Client: What surface does this nanobody cover on its target, the barstar (barnase inhibitor) domain-containing protein from Massilia?

Consultant: It covers part of a helix and the neighboring strands and loops, where hydrophobic and charged side chains mix. Every structure and outcome here is a computed prediction, and none comes from a binding assay.

Client: Here is the target sequence: MSTAAWIYDASIVIRNARQPEAFNAIRTSFEGCDSFFAERARAERDFPAFLESIGFTSQRQEGALLIDGGDIDIITNWLIRLFDTLGPFVEAGGVLEIRDEEGEQMTFCYDGNQMDIEFSE

And here is the starting binder: DVQLVESGGGLVQPGGSLRLSCVASGFPLQYYYIGWVRQAPGKGLEWVSEIIFRGTPKYADSVKGRFAISRDNAKNTLYLQMNRLKPEDTAVYYCARGENWRPEIAYAGQGTQVTVSS

Co-folded model of the target and the binder:
Amino acid sequence: MSTAAWIYDASIVIRNARQPEAFNAIRTSFEGCDSFFAERARAERDFPAFLESIGFTSQRQEGALLIDGGDIDIITNWLIRLFDTLGPFVEAGGVLEIRDEEGEQMTFCYDGNQMDIEFSE
Amino acid sequence: DVQLVESGGGLVQPGGSLRLSCVASGFPLQYYYIGWVRQAPGKGLEWVSEIIFRGTPKYADSVKGRFAISRDNAKNTLYLQMNRLKPEDTAVYYCARGENWRPEIAYAGQGTQVTVSS
Repeated sequence: MSTAAWIYDASIVIRNARQPEAFNAIRTSFEGCDSFFAERARAERDFPAFLESIGFTSQRQEGALLIDGGDIDIITNWLIRLFDTLGPFVEAGGVLEIRDEEGEQMTFCYDGNQMDIEFSE
Repeated sequence: DVQLVESGGGLVQPGGSLRLSCVASGFPLQYYYIGWVRQAPGKGLEWVSEIIFRGTPKYADSVKGRFAISRDNAKNTLYLQMNRLKPEDTAVYYCARGENWRPEIAYAGQGTQVTVSS
């Protein structure tokens, strides 16, 4: 049984030039995995289409893509793996804050090199 | 398919050290809440230490400064270095994993006995 969750805040910036590499890293990371994300990564032709297909929203910025929200169903280790894989491609200062229906909070934080996770008290 | 196998327990005198290992299979340790719990004779489970992802390890007050949790992602193995052991550390130690990123224990291994006695 999964717990419902939603995106409370999102500000993740990836330069346009890095999008093909980021998407390829996702495909590589999920190679051989039996998950919805792996299926979508194989099926969609570019990174923005992939994000939309898994429930995220994004906007075009000056030479970059901003992931600014979305509608996610549940929190799984697949979601953590996805955003960990994106670590090298996200501009420093990026965040994604997720809350579940029980009030627990998980925040993905980016330092320009990798992702880390902060949990609420 | 999820499996946690603890090892490294034994008999040690007060002030001694032990290093526990937990080999995980069926899931990648680095993406789950994972830690150590223990059960002393005649007592309930006591949380000892935890680590999640790349986060800072957390410890129960009773072991802080003496125990160190670590993880080797390549070996899918969790460790607990226990120093300056005391008789009250005597317990069966379990490696424990949450359902996802949540702290509620969903899986635990068979445990490894640690006995601190002169």

Numbering is sequential along each chain, with no antibody scheme. What happens with binder Arg102 to Ile, in CDR3, the third binding loop?

Consultant: It ranks about level with the start, which remains the baseline, the best design so far. The mutation trades a positive charge for a hydrophobic branch, but neither version is placed reliably on the target, so there are no contacts to interpret.

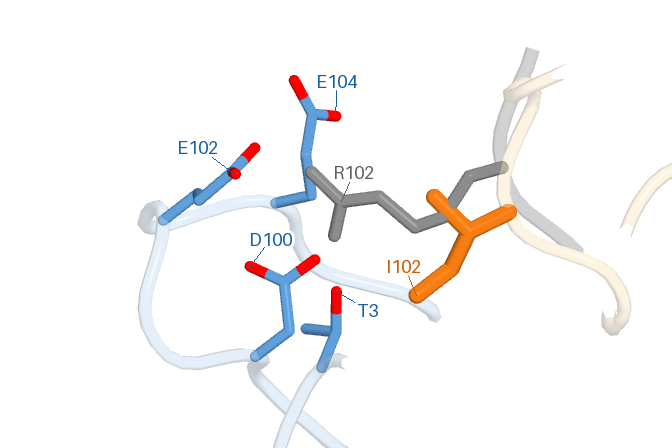
Binder Arg102 to Ile, with the old side chain gray, the new one orange, and target Thr3, Asp100, Glu102 and Glu104 blue. Each close-up shows one of several predicted models, with close polar atoms joined by dashes; the description keeps to bonds found in a majority of the models.

Client: And Arg54 to Leu, in CDR2?

Consultant: That candidate ranks lower and is dropped. Leucine lacks arginine's charge and side-chain hydrogen bonding, though with both binding modes uncertain, the cause is unclear.

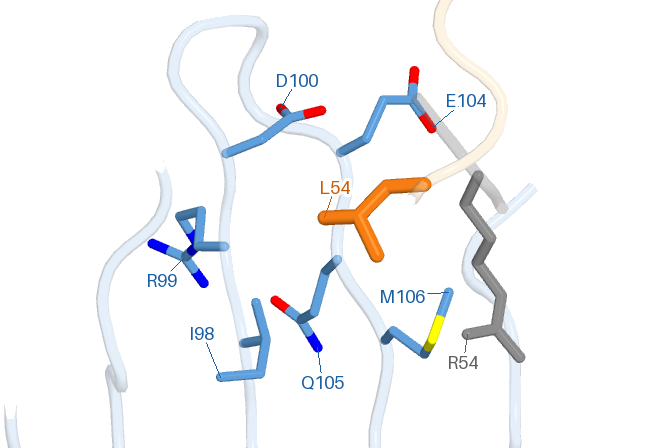
Arg54 to Leu, with the old binder laid onto the new pose, near target Ile98, Asp100, Glu104 and Met106.

Client: What about an aromatic there, Arg54 to Tyr?

Consultant: It comes out behind in the prediction, so arginine stays. The binder still has no dependable placement from which to read a reason.

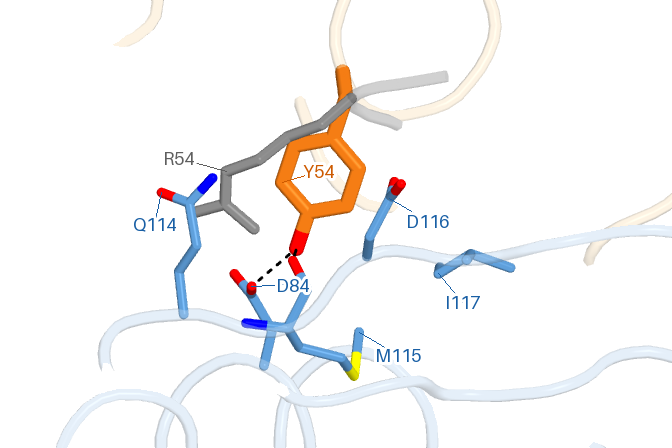
Arg54 to Tyr, with target Asp84 and Gln114 through Ile117.

Client: How does Gly55 to Gln fare, next door?

Consultant: It ranks far higher and becomes the baseline. The binder now has a well-defined predicted position, with Gln55 resting against Phe119 on a target strand. Glutamine offers a contact surface that glycine lacks and may also restrain the loop; either could help settle the complex.

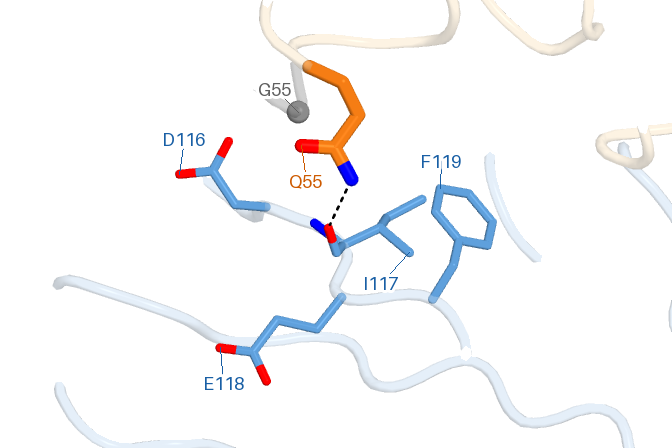
Gly55 to Gln, with target Asp116, Ile117, Glu118 and Phe119.

Client: And Thr56 to Ser, further along CDR2?

Consultant: The ranking is essentially unchanged, and threonine is kept. Neither residue touches the target consistently, so removing a methyl group probably matters little.

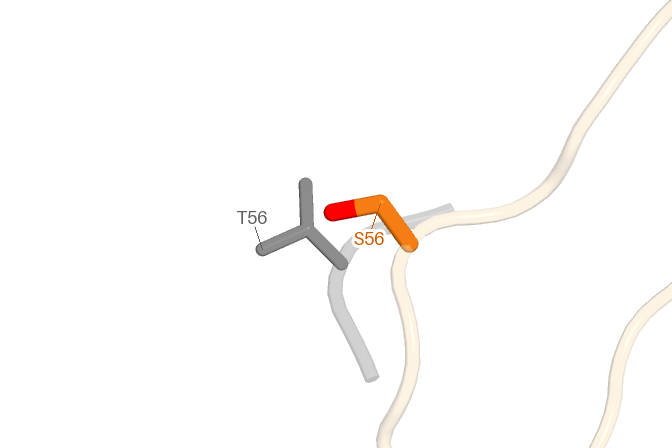
Thr56 to Ser, with no target residue close enough to draw.

Client: In CDR1, what does Pro28 to Asp do?

Consultant: It is computed to be favorable and is carried forward. Proline lies against target Trp78, whereas aspartate forms a salt bridge with Arg81 on the target helix. That charge pairing seems to outweigh both the proline contact and a contact lost elsewhere, between binder Trp101 and target Phe119.

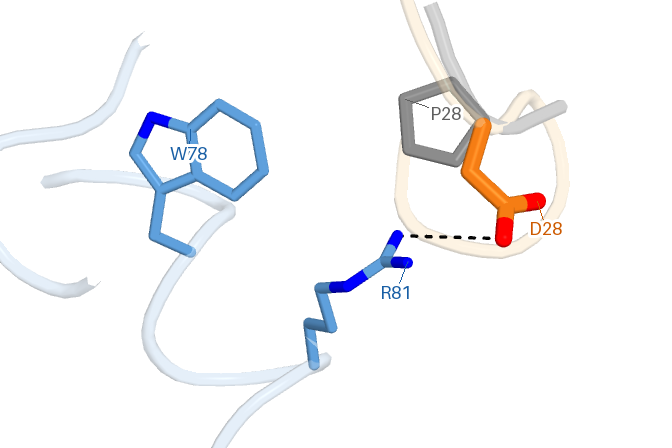
Pro28 to Asp, with target Trp78 and Arg81.

Client: What about Trp101 to Phe, in CDR3?

Consultant: The two come out about even, so the baseline keeps tryptophan. It meets target Ile75, Leu79, Ile98 and Met106; phenylalanine gives up Ile98 but adds Thr76, Asn77 and Ile80. This largely hydrophobic patch apparently accepts either ring.

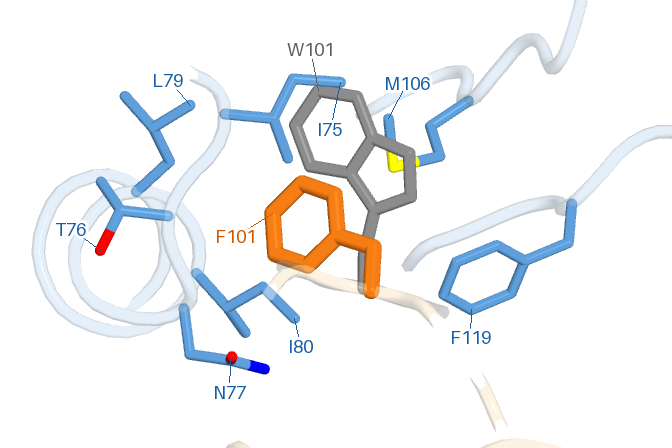
Trp101 to Phe, with target Ile75, Thr76, Asn77, Leu79, Ile80 and Met106.

Client: On this baseline, how does Arg54 to Phe rank?

Consultant: Far lower, and it is discarded. Arginine makes a salt bridge with target Asp84 and a hydrogen bond to the backbone of target Met115. Phenylalanine touches both, plus Ile117, but its ring can form neither bond. Binder Phe53 also shifts from target Asp84 and Met115 to Met106 and Phe119, suggesting that arginine holds the loop in place.

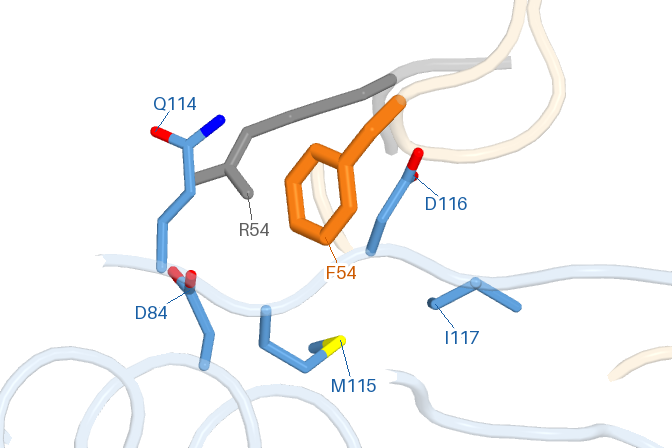
Arg54 to Phe, with target Asp84, Met115 and Ile117.

Client: What does a larger ring in CDR1 give, Tyr31 to Trp?

Consultant: This candidate comes out behind in the prediction, and tyrosine stays. Tryptophan preserves the backbone hydrogen bond to target Asn77 and the packing against Ile80 and Arg81. It loses tyrosine's contact and hydrogen bond with target Asp84, so a well-placed hydroxyl probably counts for more than extra ring area.

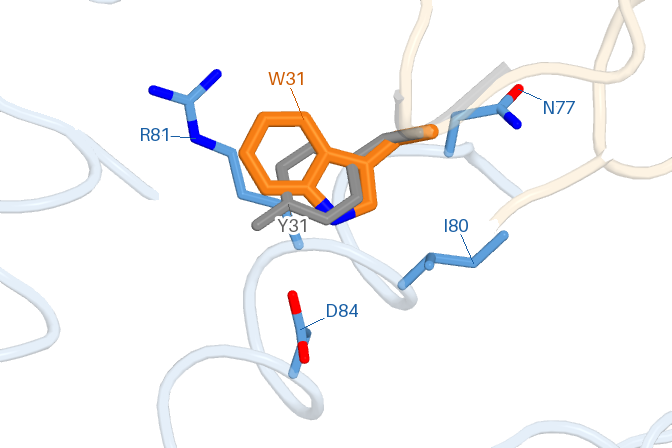
Tyr31 to Trp, with target Asn77, Ile80, Arg81 and Asp84.

Client: And Ile52 to Phe, in CDR2?

Consultant: It ranks higher and joins the baseline. Isoleucine reaches only target Phe119, while phenylalanine also reaches Ile80 and Ile117. The ring spans hydrophobic side chains from both helix and strand, which plausibly shields more of that surface from water.

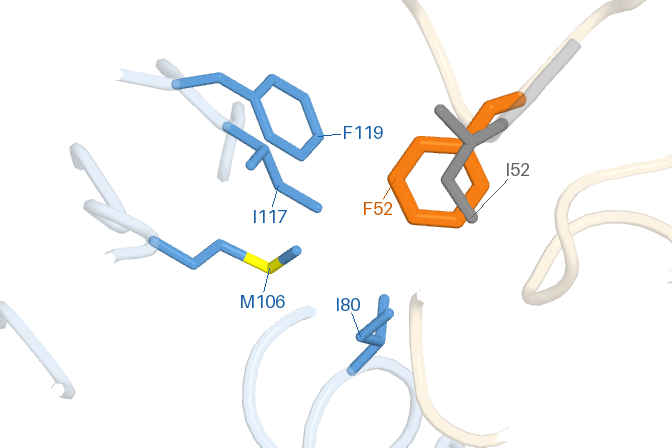
Ile52 to Phe, with target Ile80, Met106, Ile117 and Phe119.

Client: Back in CDR1, what about Tyr32 to Leu?

Consultant: The mutation is computed to be unfavorable and is left out. Leucine touches target Asn77 as tyrosine does, but the backbones of binder Tyr31 and Asn100 lose their hydrogen bonds to that residue. The tyrosine may help position its neighbors.

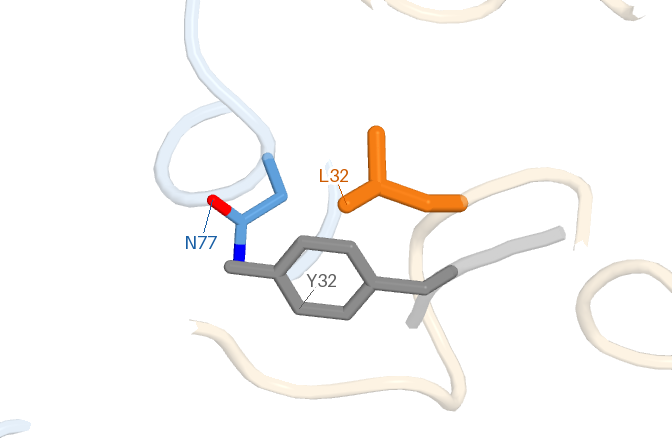
Tyr32 to Leu, with target Asn77.

Client: How does a small polar residue do in CDR2, Arg54 to Ser?

Consultant: It ranks lower, so arginine remains. Serine finds a hydrogen bond to target Asp116 but gives up the Asp84 salt bridge, the Gln114 contact and the bond to the Met115 backbone. Polarity alone seems a poor substitute for arginine's reach and charge.

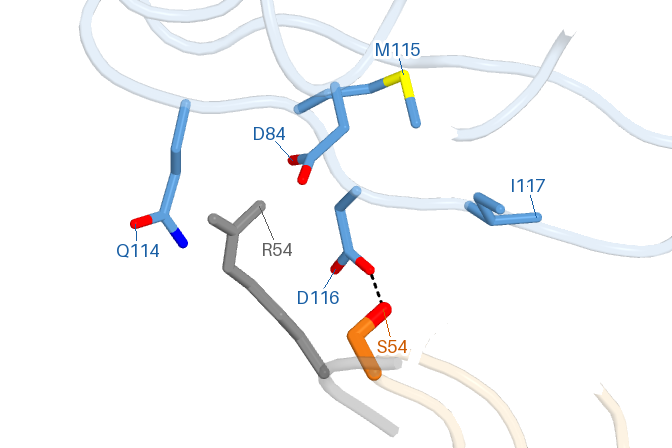
Arg54 to Ser, with target Asp84, Gln114, Met115 and Asp116.

Client: And Tyr32 to Val?

Consultant: Valine comes out behind the baseline in the prediction and is not kept. It still touches target Asn77, but the backbone bonds from binder Tyr31 and Asn100 to Asn77 disappear, as does binder Gln55's bond to the target Ile117 backbone. Binder Asn100 now bonds to the target Ile75 backbone, and binder Arg102 forms a salt bridge with target Glu104, apparently without making up the loss.

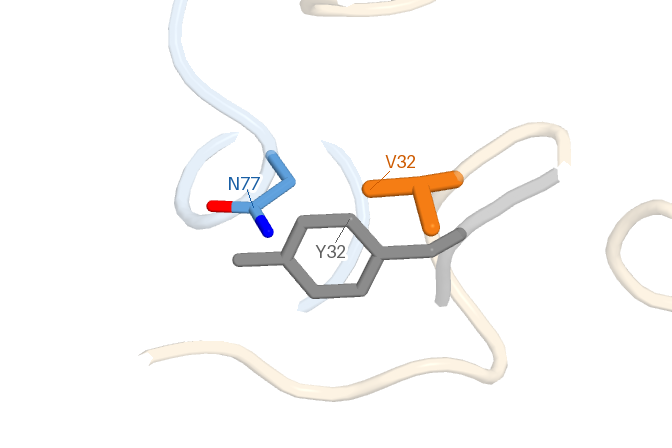
Tyr32 to Val, with target Asn77.

Client: What does adding a hydroxyl in CDR2 do, Phe53 to Tyr?

Consultant: It is computed to be about neutral, and phenylalanine stays. Both rings sit against target Ile80, Asp84, Met115 and Ile117. Tyrosine adds an Asp116 contact and hydrogen bonds to Asp84 and the Met115 backbone, while binder Arg54 gains a bond to target Gln114 and a contact with Asp116. Those additions may only repay the cost of taking polar groups out of water.

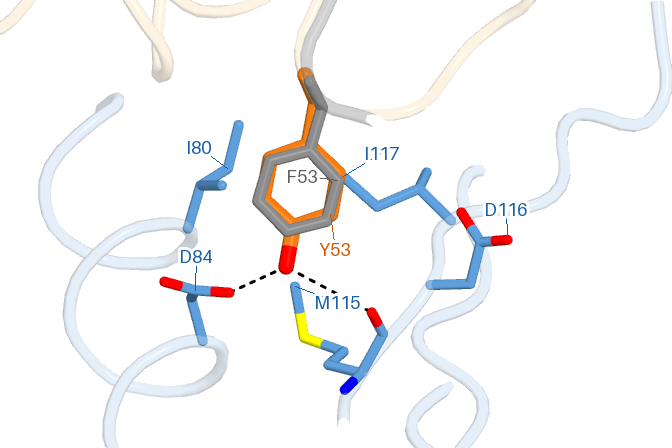
Phe53 to Tyr, with target Ile80, Asp84, Met115, Asp116 and Ile117.

Client: Where does Tyr31 to Gln land?

Consultant: Far behind in the prediction, leaving the baseline as it is. Glutamine still touches target Ile80 and Arg81, but the interactions with Asp84 and the backbone bond to Asn77 are gone. Binder Gln55 also loses its bond to the target Ile117 backbone. A flexible amide seems unable to replace a rigid ring lying along the helix.

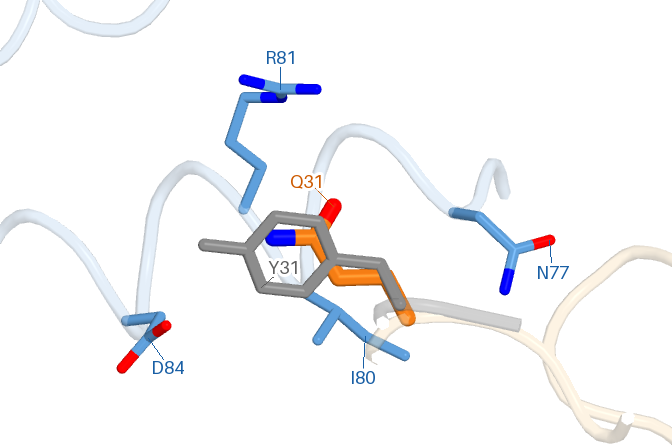
Tyr31 to Gln, with target Asn77, Ile80, Arg81 and Asp84.

Client: What about a positive charge, Tyr32 to Lys?

Consultant: That is computed to be strongly unfavorable, so tyrosine is retained. Lysine keeps the contact with target Asn77, and binder Arg102 gains one with target Glu102, but binder Tyr31 loses its backbone bond to Asn77. Leucine and valine share that loss, so the contacts do not explain why lysine falls further.

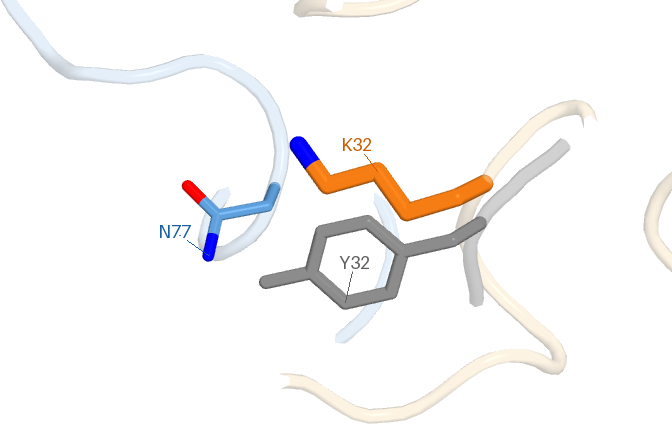
Tyr32 to Lys, with target Asn77.

Client: And a smaller side chain in CDR3, Trp101 to Val?

Consultant: It comes out ahead in the prediction and becomes the baseline. Tryptophan here touches target Ile75, Leu79, Ile80, Ile98, Met106 and Phe108. Valine keeps only Ile75 and Ile80 of those, but adds packing and a backbone hydrogen bond to Asn77. Elsewhere, binder Phe52 leaves target Ile80, and binder Gln55 leaves target Phe119. The compact side chain may let the loop's backbone approach Asn77, which could be worth more than the lost packing.

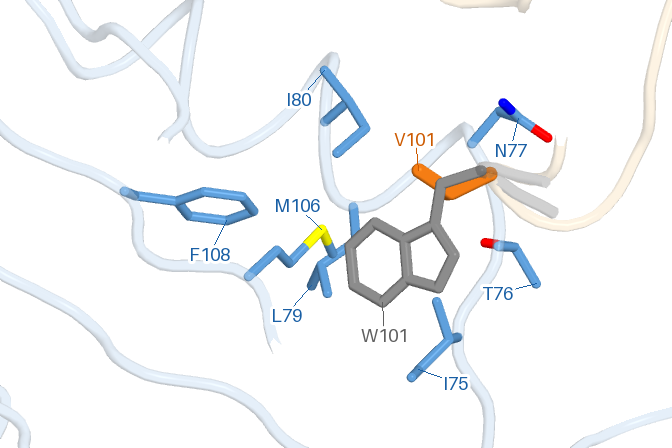
Trp101 to Val, with target Ile75, Asn77, Leu79, Ile80, Met106 and Phe108.

Client: How does Phe53 to Glu fare?

Consultant: It ranks far lower and is set aside. Phenylalanine nestles among target Ile80, Asp84, Met115 and Ile117, whereas with glutamate the binder can no longer be placed with confidence. A negative charge probably suits neither those hydrophobic side chains nor the acidic Asp84.

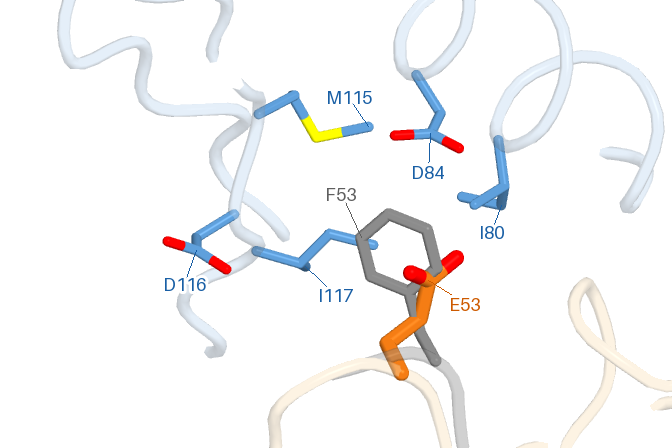
Phe53 to Glu, with the variant laid onto the earlier design's pose, near target Ile80, Asp84, Met115 and Ile117.

Client: Which design is best overall?

Consultant: The one combining Pro28 to Asp, Ile52 to Phe, Gly55 to Gln and Trp101 to Val. It ranks far higher than the start, and its interface is predicted with confidence.

Its sequence is: DVQLVESGGGLVQPGGSLRLSCVASGFDLQYYYIGWVRQAPGKGLEWVSEIFFRQTPKYADSVKGRFAISRDNAKNTLYLQMNRLKPEDTAVYYCARGENVRPEIAYAGQGTQVTVSS

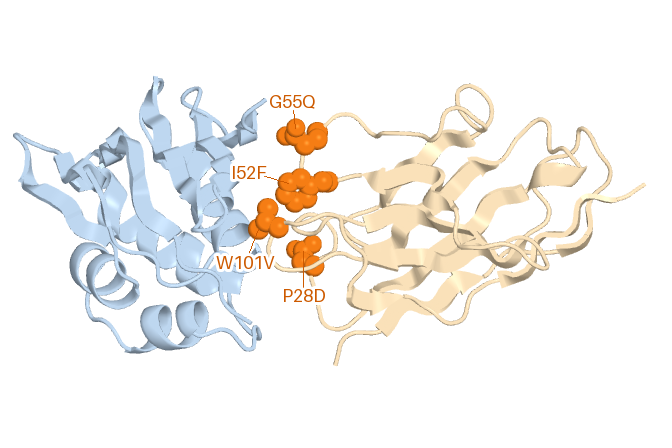
The whole final complex, with the target pale blue, the binder pale orange, and side chains that differ from the start as orange spheres.

Client: So what does this target want from a binder?

Consultant: The predictions favor a hydrophobic center with specific polar partners around it. In the center, that means aromatic rings at binder positions 52 and 53, together covering target Ile80, Met115, Ile117 and Phe119. Around it, they favor opposite charges for the helix: binder Asp28 for target Arg81, and binder Arg54 for target Asp84. Glutamine at binder position 55 supplies a hydrogen bond to the target strand's backbone at Ile117.

They also favor backbone hydrogen bonds to target Asn77 from binder positions 31, 100 and 101. That arrangement goes with tyrosine at 31, which also bonds to target Asp84, tyrosine at 32, and a compact valine at 101.

In the binder, the predictions argue against glutamate at 53, against exchanging Arg54 for an uncharged residue, and against replacing either CDR1 tyrosine. Extra contacts alone do not reliably improve predicted binding, so check what each mutation does to its neighbors' hydrogen bonds.